Reading swaps in a minibinder against a SocA-like antitoxin domain

The target, an antitoxin SocA-like Panacea domain-containing protein from Actinomycetota: MQSLDVANLLITRYGNEIELTNLKLNKLVYFAQAISLRKYGTPLFDDEIQAWDYGPVEPKVYYAFNQFGSGVIRRPQGDVTIPSDLATNVIRDVMESFGKLTAFDLVRLSHRDGSAWKSVYVRKANKPITPEVIIKSRDGEVKGIMEETLALGVAQVNRKWPNAMRMLENS

The starting design, an 82-residue minibinder: SKKEELLEYFDETYKFFKKHKDFALEFLDNYGKNNDDARKVALSAISYIDKELFEIFSEFYKKLFGDDGDEDEFDKFLKDFF

Backbone model:
């Protein structure tokens, strides 16, 4: 299956539940490949991921959805395939772990220390991010990703501060 | 100590939000001119972070100074973080 097939399946299955822009879609396609490589031991697609300035990108997916600009993608581009069992499992997994994250959180996760992108990125070089680099990276790790998100950090602060402030008040 | 614990919570909170805001500002600077989605995402994140920090720092300031708090001193306090 091709990277565009993954993008089209994400849009048709989840596009009515979440807002998918080109930026968010491209990051979800990347993390789907990372999950497939790390959890299932095989690539979901053979299309090349590249290290662009704003993170990992599959260029065919990027250019297929350029017509929507920065807006919400309204429909797939081209034919929608019937997924294999692997693709079904990976698409479910990526949406369970990453689907409700904001584009900001996805971009930030792709740039973090230990990411595949950070290990190869050179400004404007668009270097390939190989399956070997992805497998060695933190990308596709699902445990603990919510701890690095902005929303969870806010919740933790709100939980901790009232107790700490009461301790000071009662001194 | 209770004072040391409070300062640690404040420092951790500030560092967490500053790290995310610094990333959003850098992302905005690098990509916001050429990609409307990137610009909107970064600006939304910055706005959310600033709002949350303002609310937390306001609560912190009120607990430390109560009814005797000085609004001018609160403004100075905020300038150190924004």
């Amino acid at each position: 299956m091709q990277s565009l097939d993954v993008a089209n399946l994400l849009i048709t299955r989840y596009g009515n539940e979440i807002e998918l822009t080109n930026l968010k879609l491209n990051k979800l396609v990347y993390f789907a490949q990372a999950i497939s490589l790390r959890k299932y031991g095989t690539p979901l697609f053979d299309d090349e991921i590249q290290a662009w300035d704003y993170g990992p990108v599959e260029p065919k997916v990027y250019y297929a959805f350029n017509q929507f600009g920065s807006g919400v993608i309204r429909r797939p581009q081209g034919d929608v395939t019937i997924p294999s069992d692997l693709a079904t499992n990976v698409i479910r997994d990526v949406m369970e772990s990453f689907g409700k994250l904001t584009a900001f959180d996805l971009v930030r996760l792709s740039h973090r220390d230990g990411s595949a992108w950070k290990s190869v990125y050179v400004r404007k070089a668009n270097k390939p991010i190989t399956p070997e680099v992805i497998i060695k990276s933190r990308d596709g790790e699902v445990k603990g990703i919510m701890e690095e998100t902005l929303a969870l950090g806010v919740a933790q602060v709100n939980r901790k501060w009232p107790n700490a402030m009461r301790m000071l008040e009662n001194s | 100590s209770k004072k040391e614990e409070l300062l640690e919570y404040f420092d951790e909170t500030y560092k967490f939000f500053k790290k995310h805001k610094d990333f959003a500002l850098e992302f905005l600077d690098n990509y916001g001119k050429n990609n409307d989605d990137a610009r909107k995402v970064a600006l939304s994140a910055i706005s959310y972070i600033d709002k949350e920090l303002f609310e937390i720092f306001s609560e912190f300031y009120k607990k430390l100074f109560g009814d005797d708090g000085d609004e001018d001193e609160f403004d100075k306090f905020l300038k150190d973080f924004f």

The site is largely helical. One target patch includes Leu23, Tyr54, Phe104, Val107 and Arg108; another is a mostly hydrophobic stretch from Leu150 through Trp161 to Leu168. The binder covers both with helices 1 and 2. Nothing here was made or tested: all structures and binding effects are predictions. Every swap is in the binder, and each mutant is compared with the baseline, the best design so far.

1. Q: What does His20Gln + Asp37Glu do to the starting design?
A: Predicted binding is improved, and this becomes the baseline. In helix 1, His20 lay against target Phe104, Arg108 and Leu150 and hydrogen-bonded to the Glu148 backbone; Gln20 instead hydrogen-bonds to Arg108. In helix 2, the longer Glu37 keeps the hydrogen bond to target Thr21 and adds one to the Leu23 backbone. Either new bond could be responsible.

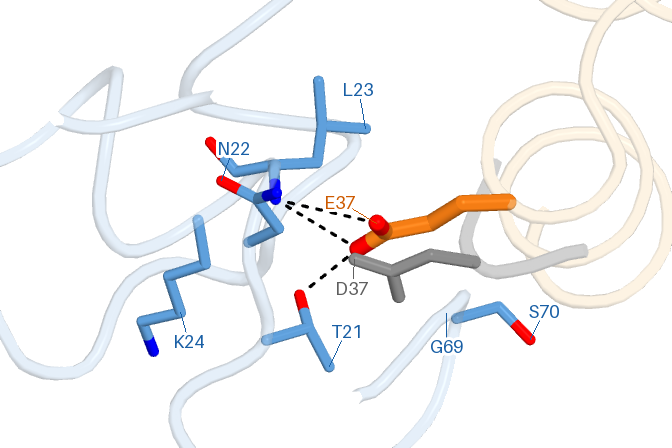
Asp37Glu near target Thr21, Leu23 and Ser70, with the old side chain gray, the new one orange and target residues blue. The close-ups each come from a single predicted structure, whose polar contacts are dashed; the discussion ignores those that don't recur across predictions.

2. Q: How does Leu6His + Lys19Met, both in helix 1, compare?
A: Predicted binding is reduced, so the baseline stays. Leu6 rested on target Ala164 and Leu168, a greasy surface that may suit polar histidine poorly. Met19 removes a positive charge near target Arg108, which sounds helpful, but the mutant has no reliable pose in which to check.

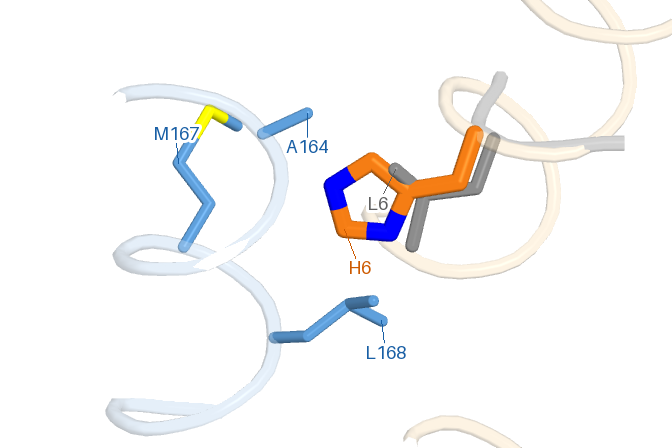
Leu6His beside target Ala164, Met167 and Leu168.

3. Q: What follows from Gln20Lys + Leu64Ile?
A: Predicted binding is greatly reduced, and both swaps are dropped. Lysine cannot accept Gln20's hydrogen bond from target Arg108 and would bring a like charge close to it. In helix 2, branched isoleucine might fit target Leu168 less well than Leu64 did. Both are inferences, since the mutant's placement is uncertain.

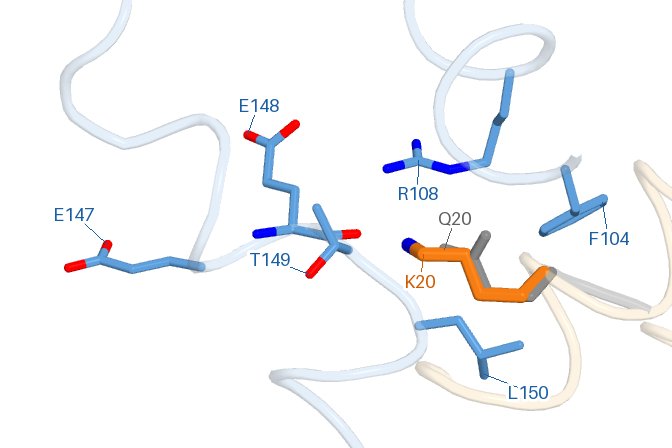
Gln20Lys with target Phe104, Arg108, Glu148 and Leu150.

4. Q: And Gln20Lys + Phe60Leu?
A: This mutant is discarded, with reduced predicted binding and no dependable pose. Phe60, in helix 2, lay against target Trp161 and Leu168, and leucine offers less surface. Two losses sharing Lys20 cast suspicion on a positive charge beside target Arg108, though neither isolates it.

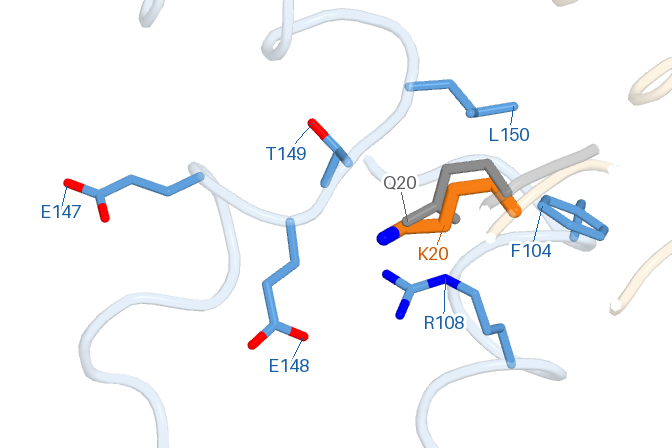
Gln20Lys near target Arg108, Glu148 and Leu150.

5. Q: What is the effect of Phe16Asn + Lys63Tyr?
A: Predicted binding is reduced and the baseline holds. Phe16, in helix 1, covered target Leu150 and Gly153; Lys63, in helix 2, touched target Met165 and formed a salt bridge with Glu169. The new contacts are unresolved, but asparagine supplies little hydrophobic cover and tyrosine lacks the charge for that bridge.

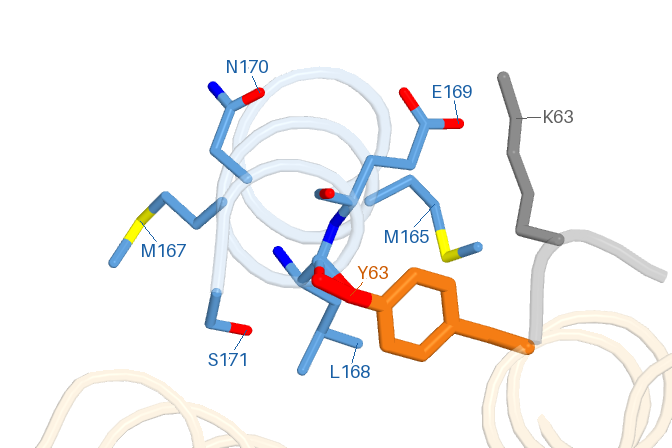
Lys63Tyr near target Met165, Leu168 and Glu169.

6. Q: How does Phe10Glu + Phe16Gly + Glu37Ile fare?
A: Predicted binding is sharply reduced, and nothing is kept. Helix 1 gives up the rings that met target Trp161, Leu150 and Gly153, and glycine may also loosen the helix. Isoleucine cannot make Glu37's side-chain hydrogen bonds. With no trustworthy pose, the blame cannot be divided.

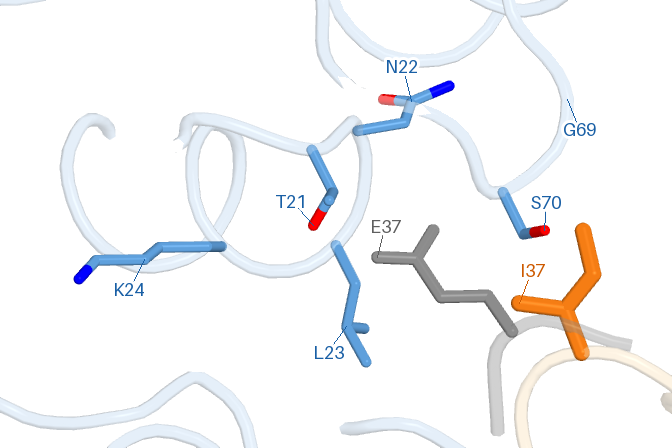
Glu37Ile, laid onto the earlier design's pose, near target Thr21, Leu23 and Ser70.

7. Q: What about Tyr31Lys + Glu37Trp + Glu59Phe?
A: The baseline stands, as predicted binding is reduced. Tyr31, in helix 1, touched target Asp53 and Tyr54. In helix 2, Glu37 hydrogen-bonded to target Thr21 and Leu23, and Glu59 to Trp161. Replacing both acids with rings probably forfeits those bonds, although the model cannot place this mutant with confidence.

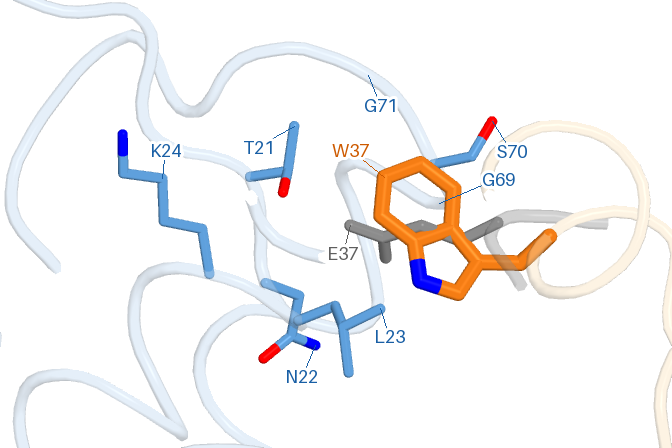
Glu37Trp beside target Thr21, Leu23 and Ser70.

8. Q: What happens with Ala45Phe + Phe60Val in helix 2?
A: Predicted binding is greatly reduced, and the pair is set aside. Small Ala45 sat against target Phe104, where another ring may not fit. Valine may be too short to reach target Trp161 and Leu168 as Phe60 did. No firm pose is available to confirm either idea.

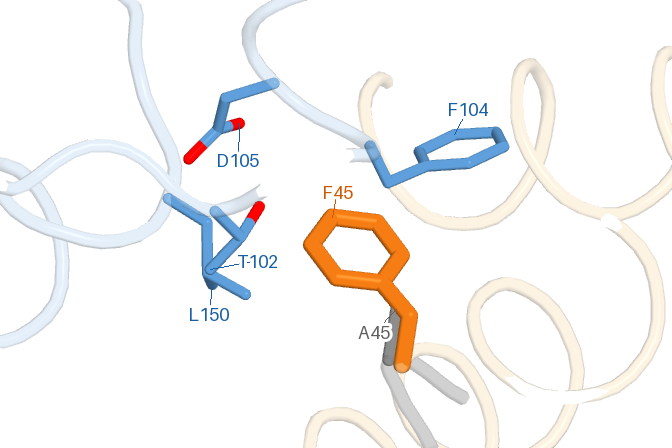
Ala45Phe near target Phe104 and Leu150.

9. Q: Where does Lys19Leu + Ala24Ile + Glu59Arg lead?
A: To much reduced predicted binding, so the baseline is retained. Ala24, in helix 1, also faced target Phe104, and isoleucine may crowd it. Arginine cannot accept a hydrogen bond from target Trp161 as Glu59 could. The pose is uncertain, and any benefit from removing Lys19's charge near target Arg108 is hidden.

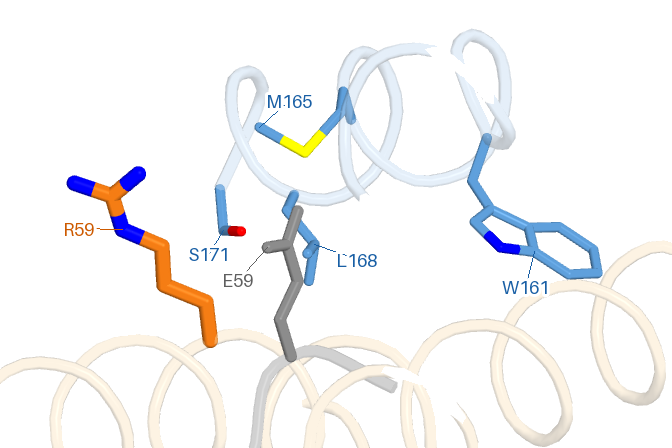
Glu59Arg with target Trp161, Met165 and Leu168.

10. Q: How does Leu6Phe + Tyr31Ile + Glu37Lys turn out?
A: Predicted binding is steeply reduced, and no swap carries forward. Leu6 met target Ala164 and Leu168, while Tyr31 met target Asp53 and Tyr54. Lys37 reverses the charge of a side chain that hydrogen-bonded to target Thr21 and Leu23, a plausible cost. Without a convincing pose, no single cause stands out.

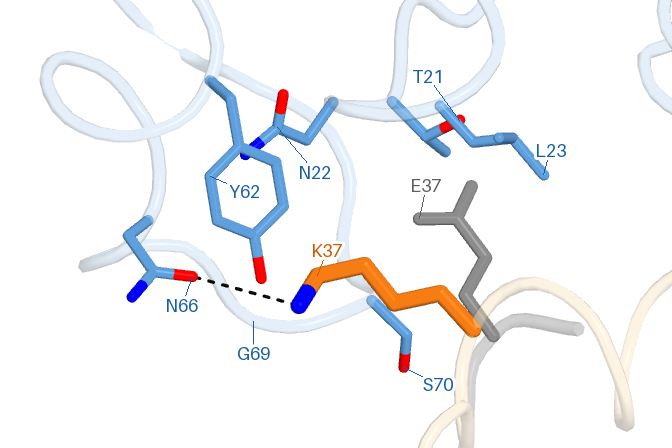
Glu37Lys near target Thr21, Leu23 and Ser70.

11. Q: What does Lys3Leu + Tyr48Leu + Glu59Asp do?
A: Predicted binding is improved, and all three enter the baseline. Lys3, early in helix 1, had no lasting contact, whereas Leu3 reaches target Leu168. In helix 2, Leu48 keeps tyrosine's contacts with target Leu150 and Val154, and Asp59 preserves the hydrogen bond to Trp161. Binder Leu6 also gains target Trp161, while binder Tyr31 and Ala38 lose Tyr54. Added hydrophobic packing may explain the gain.

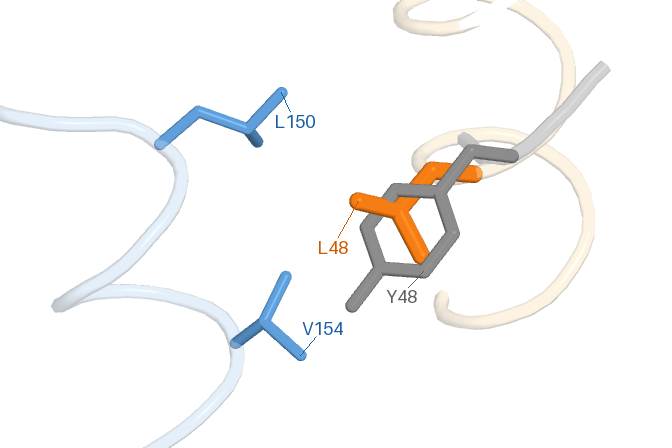
Tyr48Leu against target Leu150 and Val154.

12. Q: What comes of Phe23Glu + Ala38Met?
A: Improved predicted binding makes this the new baseline. In helix 1, Phe23 touched target Phe104, Val107, Arg108 and His111; Glu23 trades all that for a salt bridge with Arg108. In helix 2, Met38 reaches target Leu23 and Tyr54, where alanine made no regular contact. Binder Phe27 shifts from target Tyr54 to Phe104, perhaps covering for the missing ring, and binder Tyr31 gains a hydrogen bond to target His111. The swaps' contributions cannot be separated.

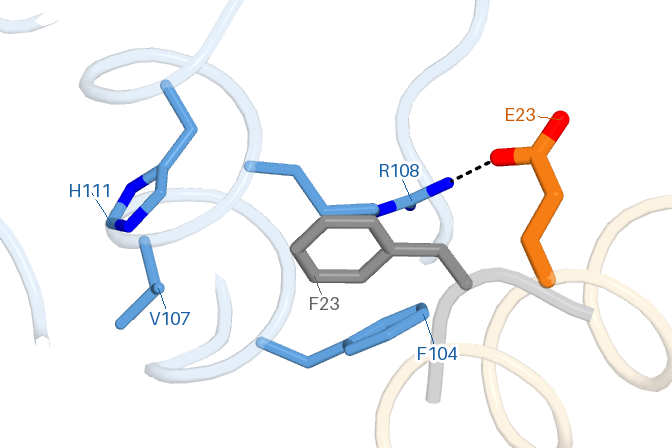
Phe23Glu among target Phe104, Val107, Arg108 and His111.

13. Q: How does Leu6Phe + Met38Leu compare?
A: Predicted binding is essentially unchanged, and the baseline remains. Phe6 touches the same target residues as Leu6: Trp161, Ala164, Met165 and Leu168. Leu38 keeps target Tyr54 and exchanges Leu23 for Val107. Both positions stay hydrophobic, which may be why the result is level.

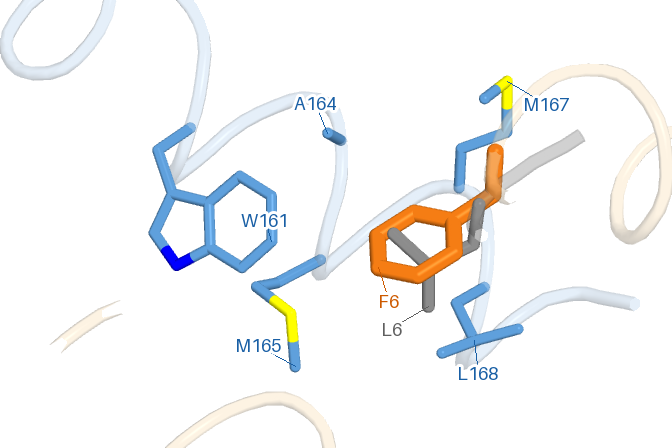
Leu6Phe beside target Trp161, Ala164, Met165 and Leu168.

14. Q: What is the result of Phe27Gly + Met38Ile?
A: Predicted binding is greatly reduced, so neither is adopted. Phe27, in helix 1, covered target Phe104 and Val107, and glycine makes no lasting contact. Ile38 holds target Tyr54 but loses Leu23. Since Leu38 also lost that contact in a mutant that held level, the missing ring is the likelier cause.

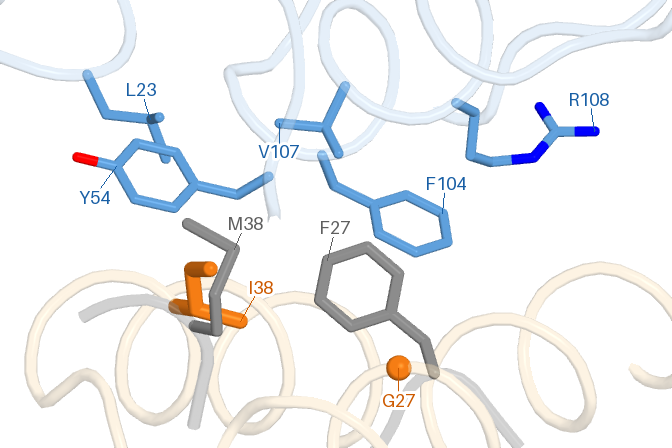
Phe27Gly + Met38Ile near target Leu23, Tyr54, Phe104 and Val107.

15. Q: What about Glu37Ser + Ala45Arg?
A: Predicted binding is heavily reduced, leaving the baseline in place. Serine may fall short of target Leu23, which Glu37 touched. Arginine puts bulk and charge where Ala45 met target Phe104. The pose is unreliable, but this loss and the one involving Ala45Phe both fit a shortage of room.

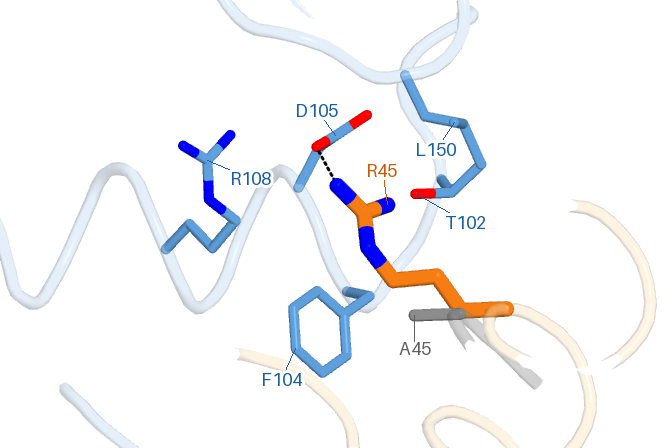
Ala45Arg near target Phe104, Asp105 and Arg108.

16. Q: How does Tyr9Thr + Ile49Glu fare?
A: It is passed over, with predicted binding much reduced. In helix 1, Tyr9 only grazed target Trp161 and Ala164, and Thr9 contacts Trp161. In helix 2, Glu49 touches target Leu150 just as isoleucine did, while binder Tyr31 loses its hydrogen bond to target His111. These contacts hardly explain so large a drop; pressing a charge against a leucine may be the cost.

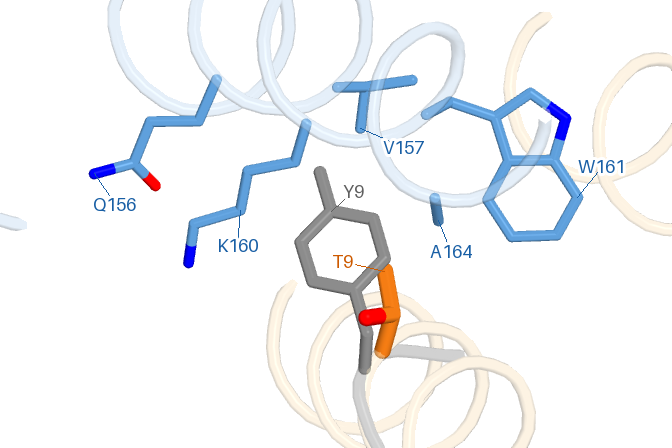
Tyr9Thr with target Val157, Lys160, Trp161 and Ala164.

17. Q: What does Thr13Ile + Glu52Asn + Gly69Gln do?
A: Predicted binding is improved, and the baseline takes all three. In helix 1, Thr13 merely brushed target Val157, whereas Ile13 packs against both Val157 and Trp161. In helix 2, Asn52 keeps the contact with target Val154 while shedding a charge. Binder position 69, in a loop, has no steady contact before or after. A better hydrophobic match is a reasonable reading, though no swap is isolated.

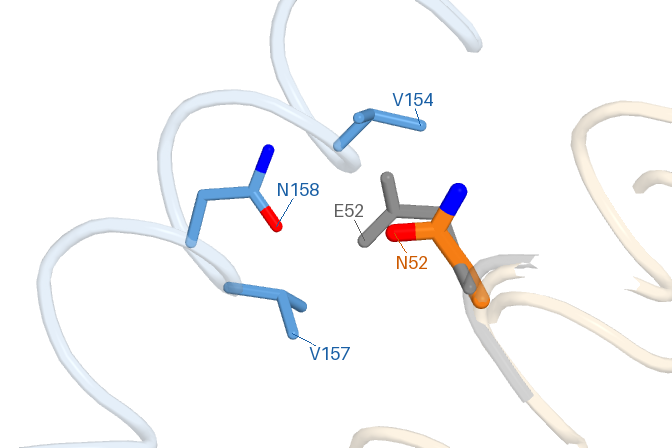
Glu52Asn near target Val154, Val157 and Asn158.

18. Q: What happens with Leu6Phe + Ile56Thr?
A: Predicted binding is about unchanged, and the baseline is kept. Phe6 again matches leucine's contacts. In helix 2, Thr56 retains target Trp161 but loses Val157. Binder Phe60 picks up target Leu168 as binder Leu3 lets go of it, so gains and losses may cancel.

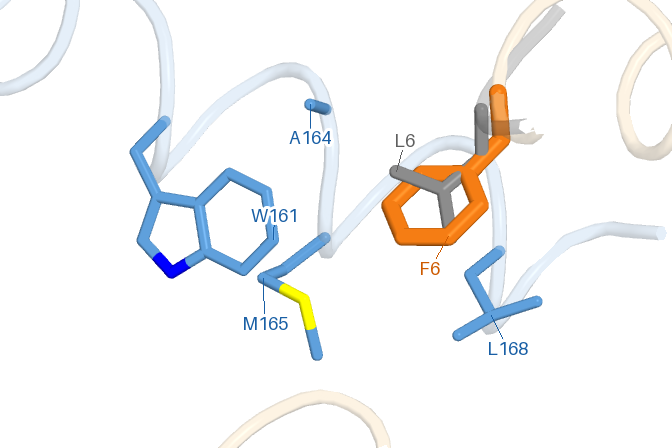
Leu6Phe against target Trp161, Ala164, Met165 and Leu168.

The best design overall is mutant 17, which also carries the swaps of mutants 1, 11 and 12. Its modelled interface is confident, and its predicted binding is greatly improved over the start.

Its sequence: SKLEELLEYFDEIYKFFKKQKDEALEFLDNYGKNNDEMRKVALSAISLIDKNLFEIFSDFYKKLFGDDQDEDEFDKFLKDFF

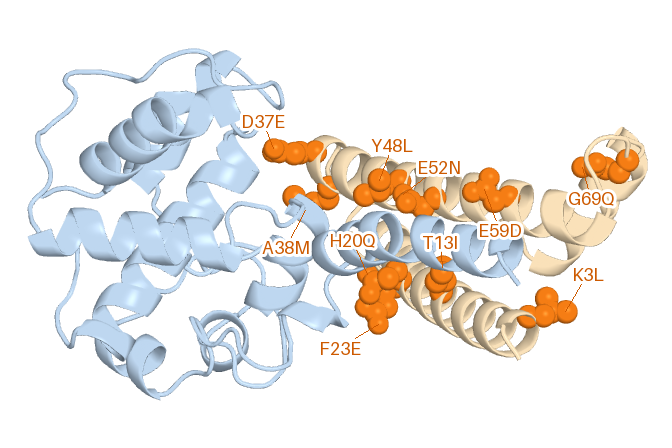
The whole final complex, with the target pale blue, the binder pale orange and side chains that differ from the start as orange spheres.

What does this target want from a binder? Along its hydrophobic stretch, the predictions favor matching side chains. Binder Leu3, Leu6, Phe10, Ile13, Ile56 and Phe60 cover the target from Val157 to Leu168, centred on Trp161, and position 6 appears to accept phenylalanine too. Binder Phe16, Phe17, Leu48 and Ile49 cover target Leu150, Gly153 and Val154. Target Phe104 seems to suit a ring at binder position 27 and small alanines at 24 and 45, while binder Met38 reaches target Leu23 and Tyr54.

The favored polar partners are binder Gln20 and Glu23 for target Arg108, an acid at binder position 59 for target Trp161, and binder Lys63 for target Glu169. Binder position 37 fares best as glutamate, beside target Leu23 and Ser70.

The predictions argue against lysine at binder position 20, bulk at 24 or 45, charge at 49, and shrinking the rings at 16, 27 or 60. Because the swaps always came in combination, each of these preferences is an inference.